The target is the chemotaxis protein CheW from Paenibacillus.

Target sequence: MSAPMRYVQFGIGGESYAIPIQEVSEIIRVQAITAIPAGREDMIGVIELREKVVPIISLRKAFGLPDVPPMKQARIVVVRRGMEHIGIVVDCVYKIANVSGITASPERFGRRNGHYLSGMCLTDMGMVALLDMDRLLLHG

Starting minibinder sequence: PNRRLTKEEVRRQQREFARRYGGTERGVRLYAKAYMALIRLFGRETMEELFPEVELPETEEEAERSFREFLREEGLYRPRRRR

Predicted starting complex, target first:
Amino acid sequence: MSAPMRYVQFGIGGESYAIPIQEVSEIIRVQAITAIPAGREDMIGVIELREKVVPIISLRKAFGLPDVPPMKQARIVVVRRGMEHIGIVVDCVYKIANVSGITASPERFGRRNGHYLSGMCLTDMGMVALLDMDRLLLHG
Amino acid sequence: PNRRLTKEEVRRQQREFARRYGGTERGVRLYAKAYMALIRLFGRETMEELFPEVELPETEEEAERSFREFLREEGLYRPRRRR
Repeated sequence: MSAPMRYVQFGIGGESYAIPIQEVSEIIRVQAITAIPAGREDMIGVIELREKVVPIISLRKAFGLPDVPPMKQARIVVVRRGMEHIGIVVDCVYKIANVSGITASPERFGRRNGHYLSGMCLTDMGMVALLDMDRLLLHG
Repeated sequence: PNRRLTKEEVRRQQREFARRYGGTERGVRLYAKAYMALIRLFGRETMEELFPEVELPETEEEAERSFREFLREEGLYRPRRRR
């Protein structure tokens, strides 16, 4: 069961992922990212956004994909976490989509990124993996 | 994909930050704010596991003092003389 919910659908490594739109504060073009010691390979630095400092995670690095320069379509999806914000770099943002159910068991695909996912769902554009921000932030 | 940073790796990244933002008070505040944001987002336990050789600051002011000390040790601290 799922109520009709809207999700931001985005791409990493040729595969589609989504997060609930209510978790997204904004989507911006990739800016220069200031490197800072972070202790996590996927934590690549920070940006200044409207007088706030926003830490940036590379999903390619978090998913164990080759580290390549950002594509032309690359975006930073700024996600709200309580009173803080965090940016995730994605290869592209597709659209805002309705999601109406979970079609497959997502957690046990044997994929390197499976532990970051809370589910899989079917959309009008095909199968999409649901990214769980809590798992992303708490796990390495 | 996560790995623990050694003290040497932290210092190298701190030097790179200082090259970009200088050893100025603005750079110190930016570094401290960024670091405190990481601690709030990831949680102190997680950050302590990632930085086992470094004591994490409890406040932004402590983070500022710690980074100033680093800058002084490296000869990079330039609070008002960046001309």

All structures and changes in binding described here were predicted by computation, not measured.

## Step 1: L41I

The binder's Leu41, in helix 2, rested against the target's Pro55, Arg81 and Glu84. L41I: no predicted change in binding. Isoleucine kept Pro55 and Glu84 and traded Arg81 for the target's Ile86. The two side chains are equally large and similarly hydrophobic, so this site apparently tolerated a change in branching. The starting design remained the parent, the design on which the next substitution was made.

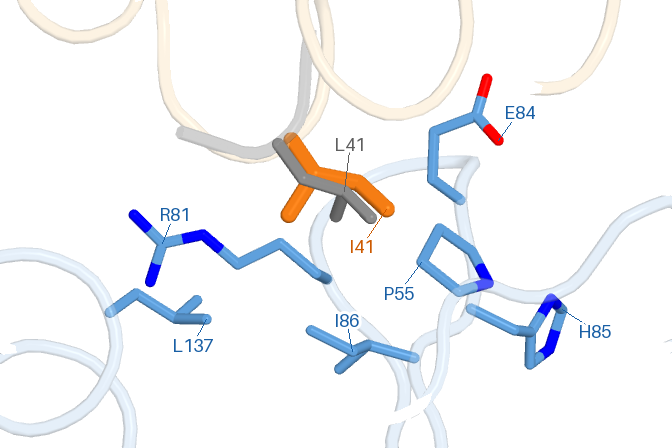
L41I beside the target's Pro55, Arg81, Glu84 and Ile86, with the old side chain in gray, the new one in orange and target residues in blue. Throughout, dashed lines are the polar contacts of just the one model drawn; the text follows the consensus of the predictions, so the two can differ.

## Step 2: R20Y

Arg20, in the binder's helix 1, only grazed the target's Thr34. For the R20Y variant, predicted binding persisted unchanged. Tyrosine found no steady partner. Elsewhere, the binder's Arg3 lost its packing and salt bridge with the target's Glu41, and the binder's Phe51 left the target's Pro37, which suggests these contacts mattered little. The parent stayed.

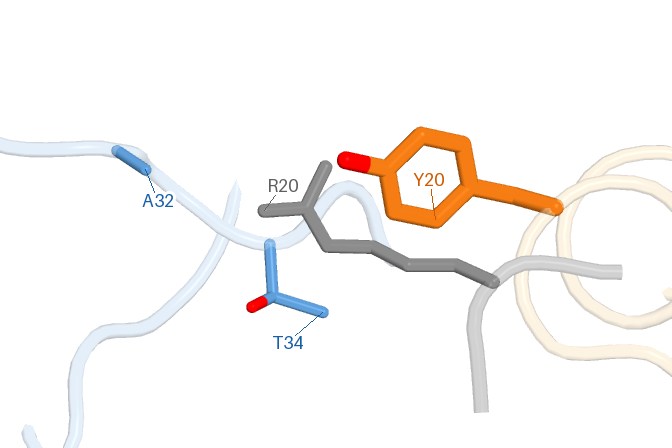
R20Y near the target's Ala32 and Thr34.

## Step 3: F51L

Phe51, in a binder loop, lay across the target's Pro37, Ala38 and Gly39. According to the prediction, F51L made the binder far better at holding the target.

Leucine itself touched only Ala38, but the wider interface shifted. The binder's Arg3 formed a backbone-to-backbone hydrogen bond with Gly39, while its Gln13 and Arg20 settled against the target's Ala35 and Thr34, respectively. Hydrogen bonds from the binder's Asn2 and Tyr21 were lost, as was the contact of its Ala34 with the target's Val46. Removing the bulky ring may have let the target's loop sit more comfortably against the binder. F51L was carried forward into the new parent.

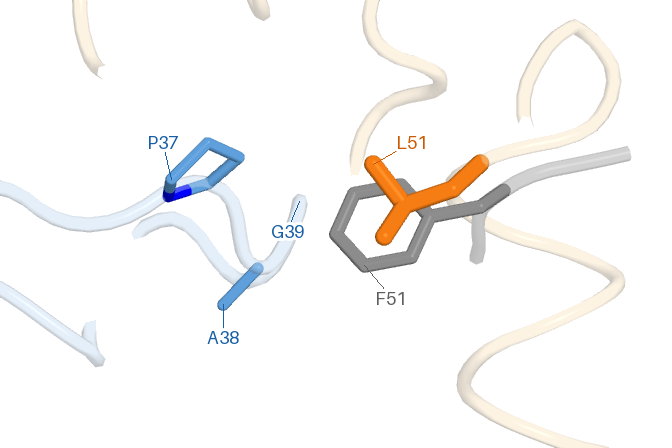
F51L beside the target's Pro37, Ala38 and Gly39.

## Step 4: L30M

The binder's Leu30, in helix 2, leaned on the target's Glu48 and Val53. Bottom line on L30M: predicted binding unaffected. Methionine met the same residues, probably because its flexible, nonpolar chain could cover much the same surface. The parent kept leucine.

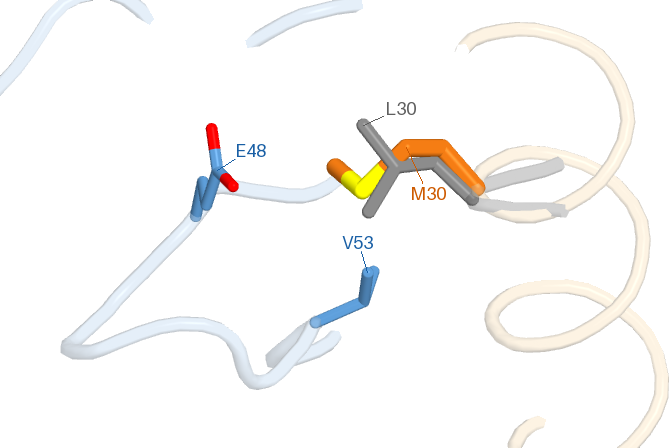
L30M with the target's Glu48 and Val53.

## Step 5: A34E

One turn along helix 2, the binder's Ala34 sat against the target's Val53. A34E: a far worse binder, as predicted by the computation. The variant could not be placed reliably on the target, so there were no new contacts to interpret. A plausible cause was the introduction of a long, charged side chain where a methyl group had faced a hydrophobic surface. The substitution was dropped.

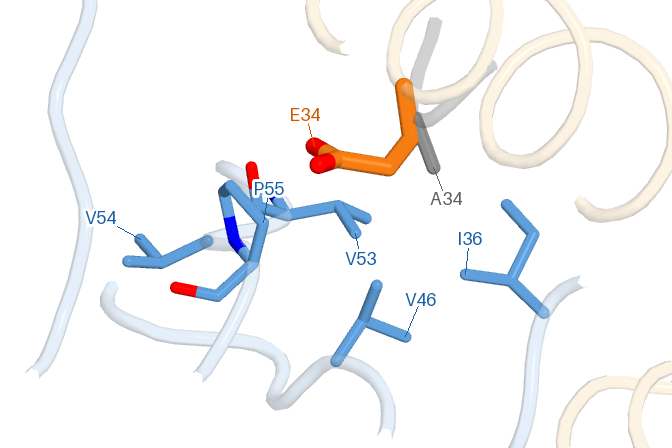
A34E among the target's Ile36, Val46, Val53 and Pro55.

## Step 6: A37R

The binder's Ala37, also in helix 2, was only just in contact with the target's Glu84. For the A37R variant, predicted binding deteriorated. Arginine did form a salt bridge with Glu84, but the binder's Leu30, Leu41 and Phe42 lost their respective contacts with the target's Glu48, Arg81 and Ile86. Accommodating the long side chain probably disturbed the seating of the helix, at a cost that the ion pair did not repay. The parent was unchanged.

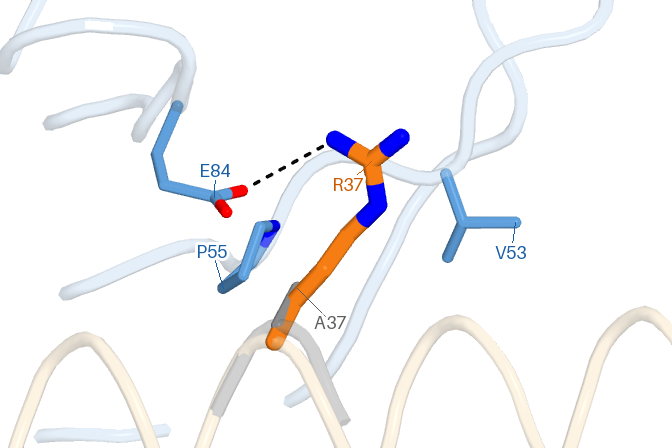
A37R near the target's Val53, Pro55 and Glu84.

## Step 7: A34Q

This step returned to the binder's Ala34, which contacted the target's Val53. According to the prediction, A34Q made the binder far worse at holding the target. Again no trustworthy binding arrangement emerged. Glutamine is about the size of glutamate but neutral, so charge alone could not account for both results. Bulk, polarity or both were the likelier problem, and alanine stayed.

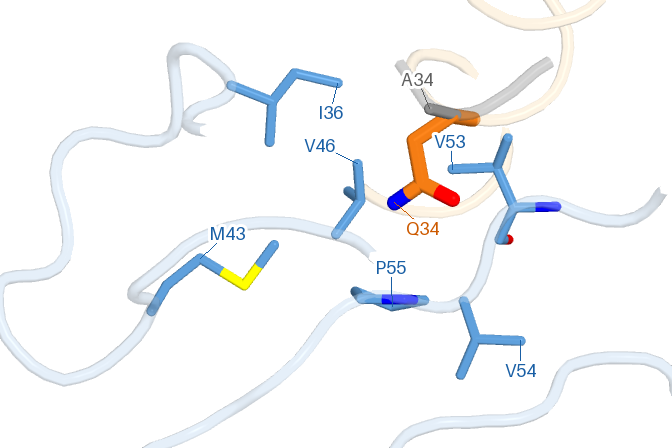
A34Q among the target's Ile36, Met43, Val46, Val53 and Pro55.

## Step 8: L38M

Leu38, in the binder's helix 2, nestled against a hydrophobic patch formed by the target's Ile36, Met43 and Pro55. Bottom line on L38M: binding expected to be unaffected. Methionine kept those partners and added the target's Ala38. The binder's Arg20 gained a hydrogen bond to the target's Thr34, while its Gln13 left the target's Ala35. A nonpolar chain of similar volume seemed to serve equally well, and the parent was retained.

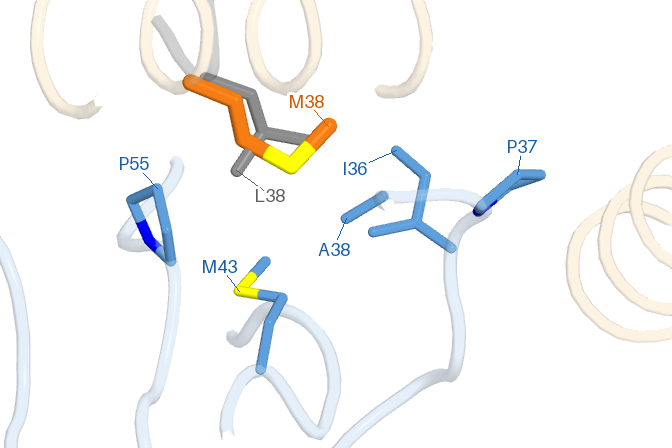
L38M against the target's Ile36, Ala38, Met43 and Pro55.

## Step 9: L38W

The same binder leucine, in contact with the target's Ile36, Met43 and Pro55, was next replaced by tryptophan. L38W: a far worse binder in the prediction.

The ring kept these contacts and reached the target's Gly45 and Val46 as well. Other binder residues rearranged: Ala34 moved from the target's Val53 to Ile36, Gln13 and Arg20 lost their packing, Phe17 met Ile36, and Tyr21 hydrogen-bonded to the target's Thr34. Since methionine had been tolerated, the large, rigid ring probably overfilled the site, and touching more of the target did not mean fitting it better. Leucine stayed.

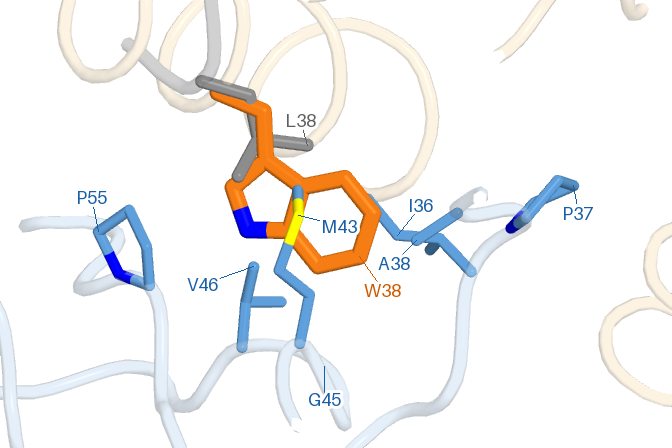
L38W with the target's Ile36, Met43, Gly45, Val46 and Pro55.

## Step 10: V10I

The binder's Val10, in helix 1, touched the target's Pro37. For the V10I variant, binding probably persisted unchanged. Isoleucine touched the same proline, and its extra carbon apparently found nothing further to engage. The parent kept valine.

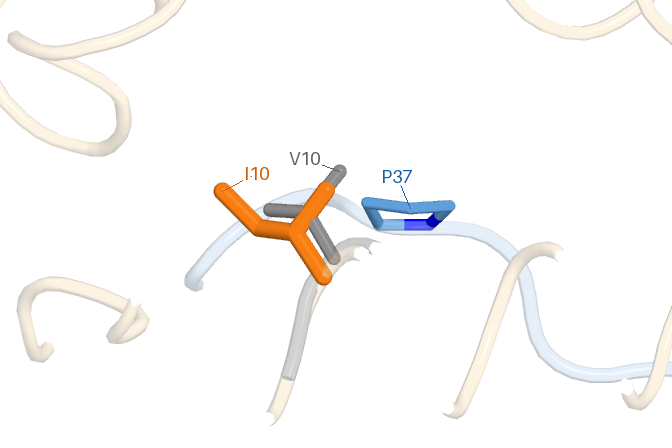
V10I next to the target's Pro37.

## Step 11: P1N

Pro1, at the binder's N-terminus, brushed the target's Glu41. According to the prediction, P1N made the binder no better or worse at holding the target. The new residue formed a hydrogen bond with Glu41 involving the backbone. Chain ends tend to be mobile and exposed to water, which may explain why the bond added little. The substitution was not kept.

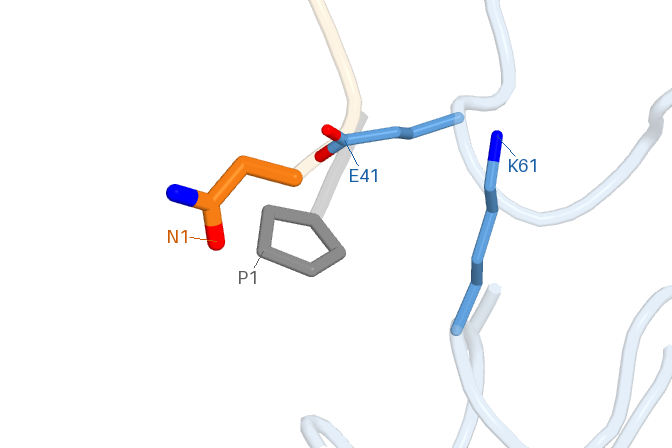
P1N near the target's Glu41 and Lys61.

## Step 12: L41D

In the current parent, the binder's Leu41 contacted the target's Pro55, Arg81, Glu84 and Ile86. Bottom line on L41D: poorer predicted binding. Aspartate made only glancing contact with the target's Ile86 and Leu137. The binder's Phe42 also lost Ile86, although its Met47 gained the target's Ala38. Together with the tolerance for isoleucine, this suggested a need for hydrophobic bulk, which a short, charged side chain could not supply. The parent stood.

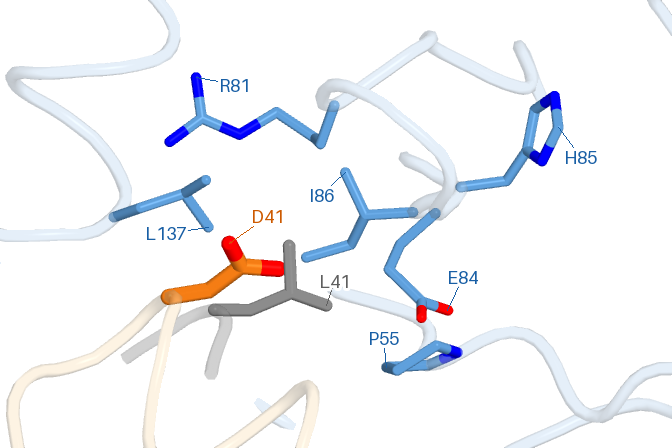
L41D among the target's Pro55, Arg81, Glu84, Ile86 and Leu137.

## Step 13: Y35R

The binder's Tyr35, in helix 2, lay against the target's Ile36 and Pro37 and hydrogen-bonded to the backbone of Pro37. Y35R: predicted to be a far better binder.

Arginine preserved the hydrogen bond but gave up the packing, and the binder's Met47 came to rest on the target's Ala38. These contacts did not fully explain so large a gain. Possibly a flexible donor could reach the backbone carbonyl while crowding the loop less than an aromatic ring did. Y35R joined F51L in the new parent.

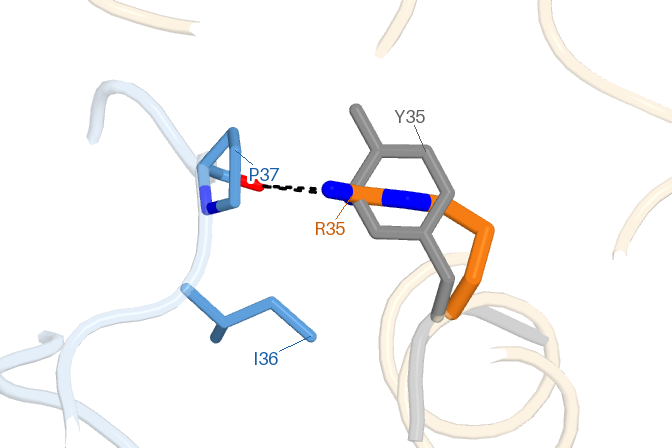
Y35R beside the target's Ile36 and Pro37.

## Step 14: M47L

Met47, in the binder's helix 3, now touched the target's Ala38. For the M47L variant, computed binding persisted unchanged. Leucine made the same contact, so either medium-sized hydrophobic residue seemed able to cover the alanine. Methionine remained in the parent.

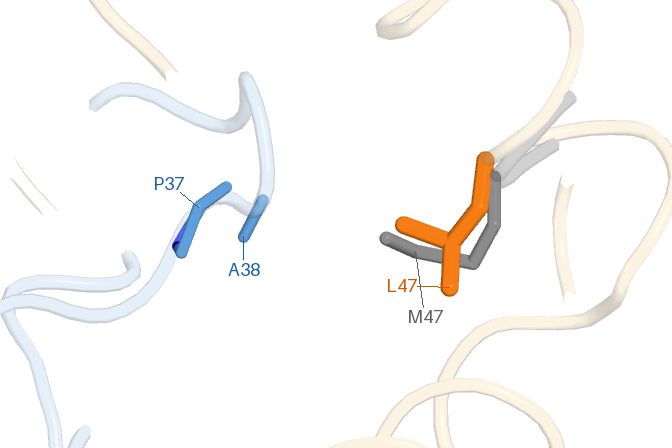
M47L near the target's Pro37 and Ala38.

## Step 15: A37E

The binder's Ala37 lay at the edge of contact with the target's Pro55 and Glu84. According to the prediction, A37E made the binder far worse at holding the target. Glutamate pressed against both residues, while the binder's Arg40 stopped packing against Glu84 and its Leu41 lost the target's Arg81 and Ile86.

Long side chains of either charge had now disturbed the neighbouring contacts, pointing to limited room. Repulsion from Glu84 may have made glutamate more costly than arginine, though the two were tried on different parents. Alanine was retained.

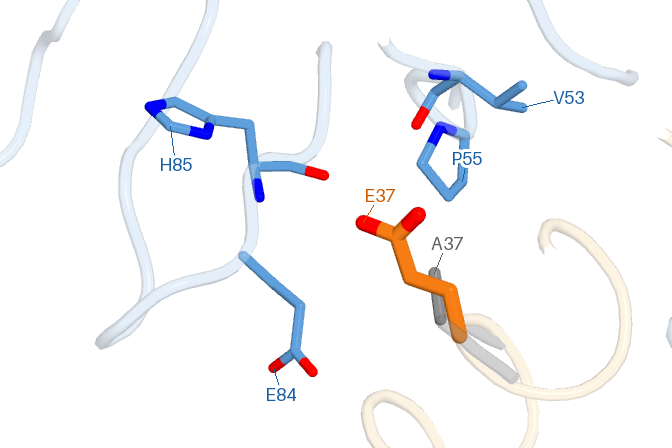
A37E with the target's Val53, Pro55, Glu84 and His85.

## Step 16: L5F

Leu5, in the binder's N-terminal loop, rested on the target's Pro37 and Gly39. Bottom line on L5F: much poorer predicted binding. Phenylalanine kept only Gly39. The binder's Arg3 lost its backbone hydrogen bond to Gly39 and instead formed a salt bridge with the target's Glu41. The binder's Leu51 left Pro37, and its Arg40 stopped packing against the target's Glu84. New contacts from the binder's Arg35 and Leu38 to the target's Ile36 and Ala38, respectively, did not compensate. As at position 51, a ring seemed to fit this target loop less well than leucine. The parent was kept.

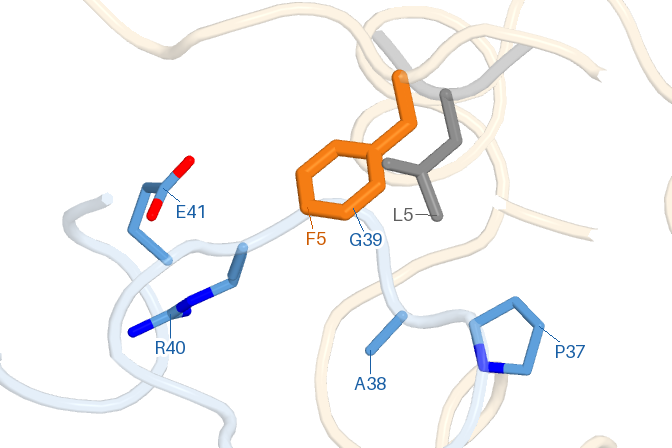
L5F along the target's loop from Pro37 to Glu41.

## Step 17: Y21F

The binder's Tyr21, in helix 1, lay against the target's Thr34. Y21F: no change in expected binding. Phenylalanine preserved the contact, suggesting that the hydroxyl group contributed little in this parent. The substitution was not adopted.

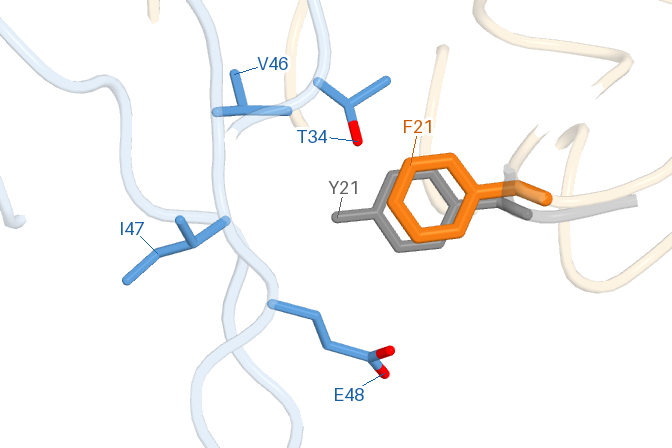
Y21F near the target's Thr34, Val46, Ile47 and Glu48.

## What the target favors

The best design carried F51L and Y35R. It was predicted to bind far better than the starting design, with a confidently modelled interface.

Final sequence: PNRRLTKEEVRRQQREFARRYGGTERGVRLYAKARMALIRLFGRETMEELLPEVELPETEEEAERSFREFLREEGLYRPRRRR

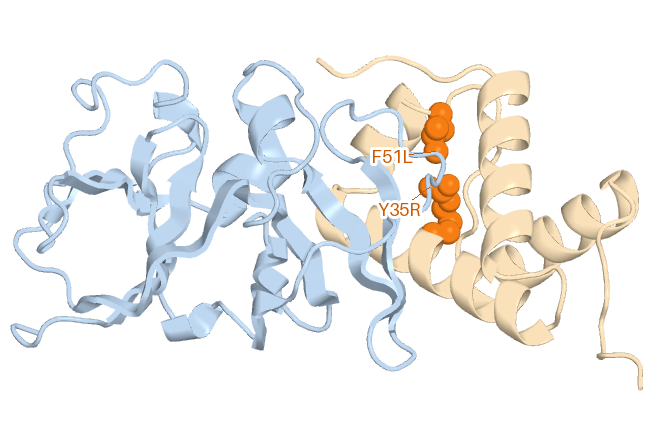
The final complex, with the target in pale blue, the binder in pale orange and the side chains changed by F51L and Y35R as orange spheres.

The predictions favor a close, uncrowded fit to the target's loop from Thr34 to Arg40. Around Pro37, Ala38 and Gly39, they prefer leucine to phenylalanine at binder positions 5 and 51, and arginine to tyrosine as the hydrogen-bond donor at position 35. Binder positions 10 and 47 accept similar aliphatic residues. Aromatic rings have a place elsewhere along this loop: the binder's Phe17, Tyr21 and Tyr31 all contact it in the final model.

The other main surface is the largely hydrophobic patch that includes the target's Met43, Val53, Pro55 and Ile86, which binder helix 2 covers. Here the predictions favor medium-sized nonpolar side chains: leucine or methionine at binder positions 30 and 38, and leucine or isoleucine at 41. Alanine is favored at 34 and 37. The binder's Phe42 also packs here, and its Arg26 and Arg40 form salt bridges with the target's Glu48 and Glu84, respectively, but none of these residues was varied.

The predictions argue against long polar or charged side chains at binder positions 34 and 37, tryptophan at 38 and aspartate at 41. More generally, they favor preserving the fit of neighbouring residues over adding a salt bridge or extra contact that disturbs it.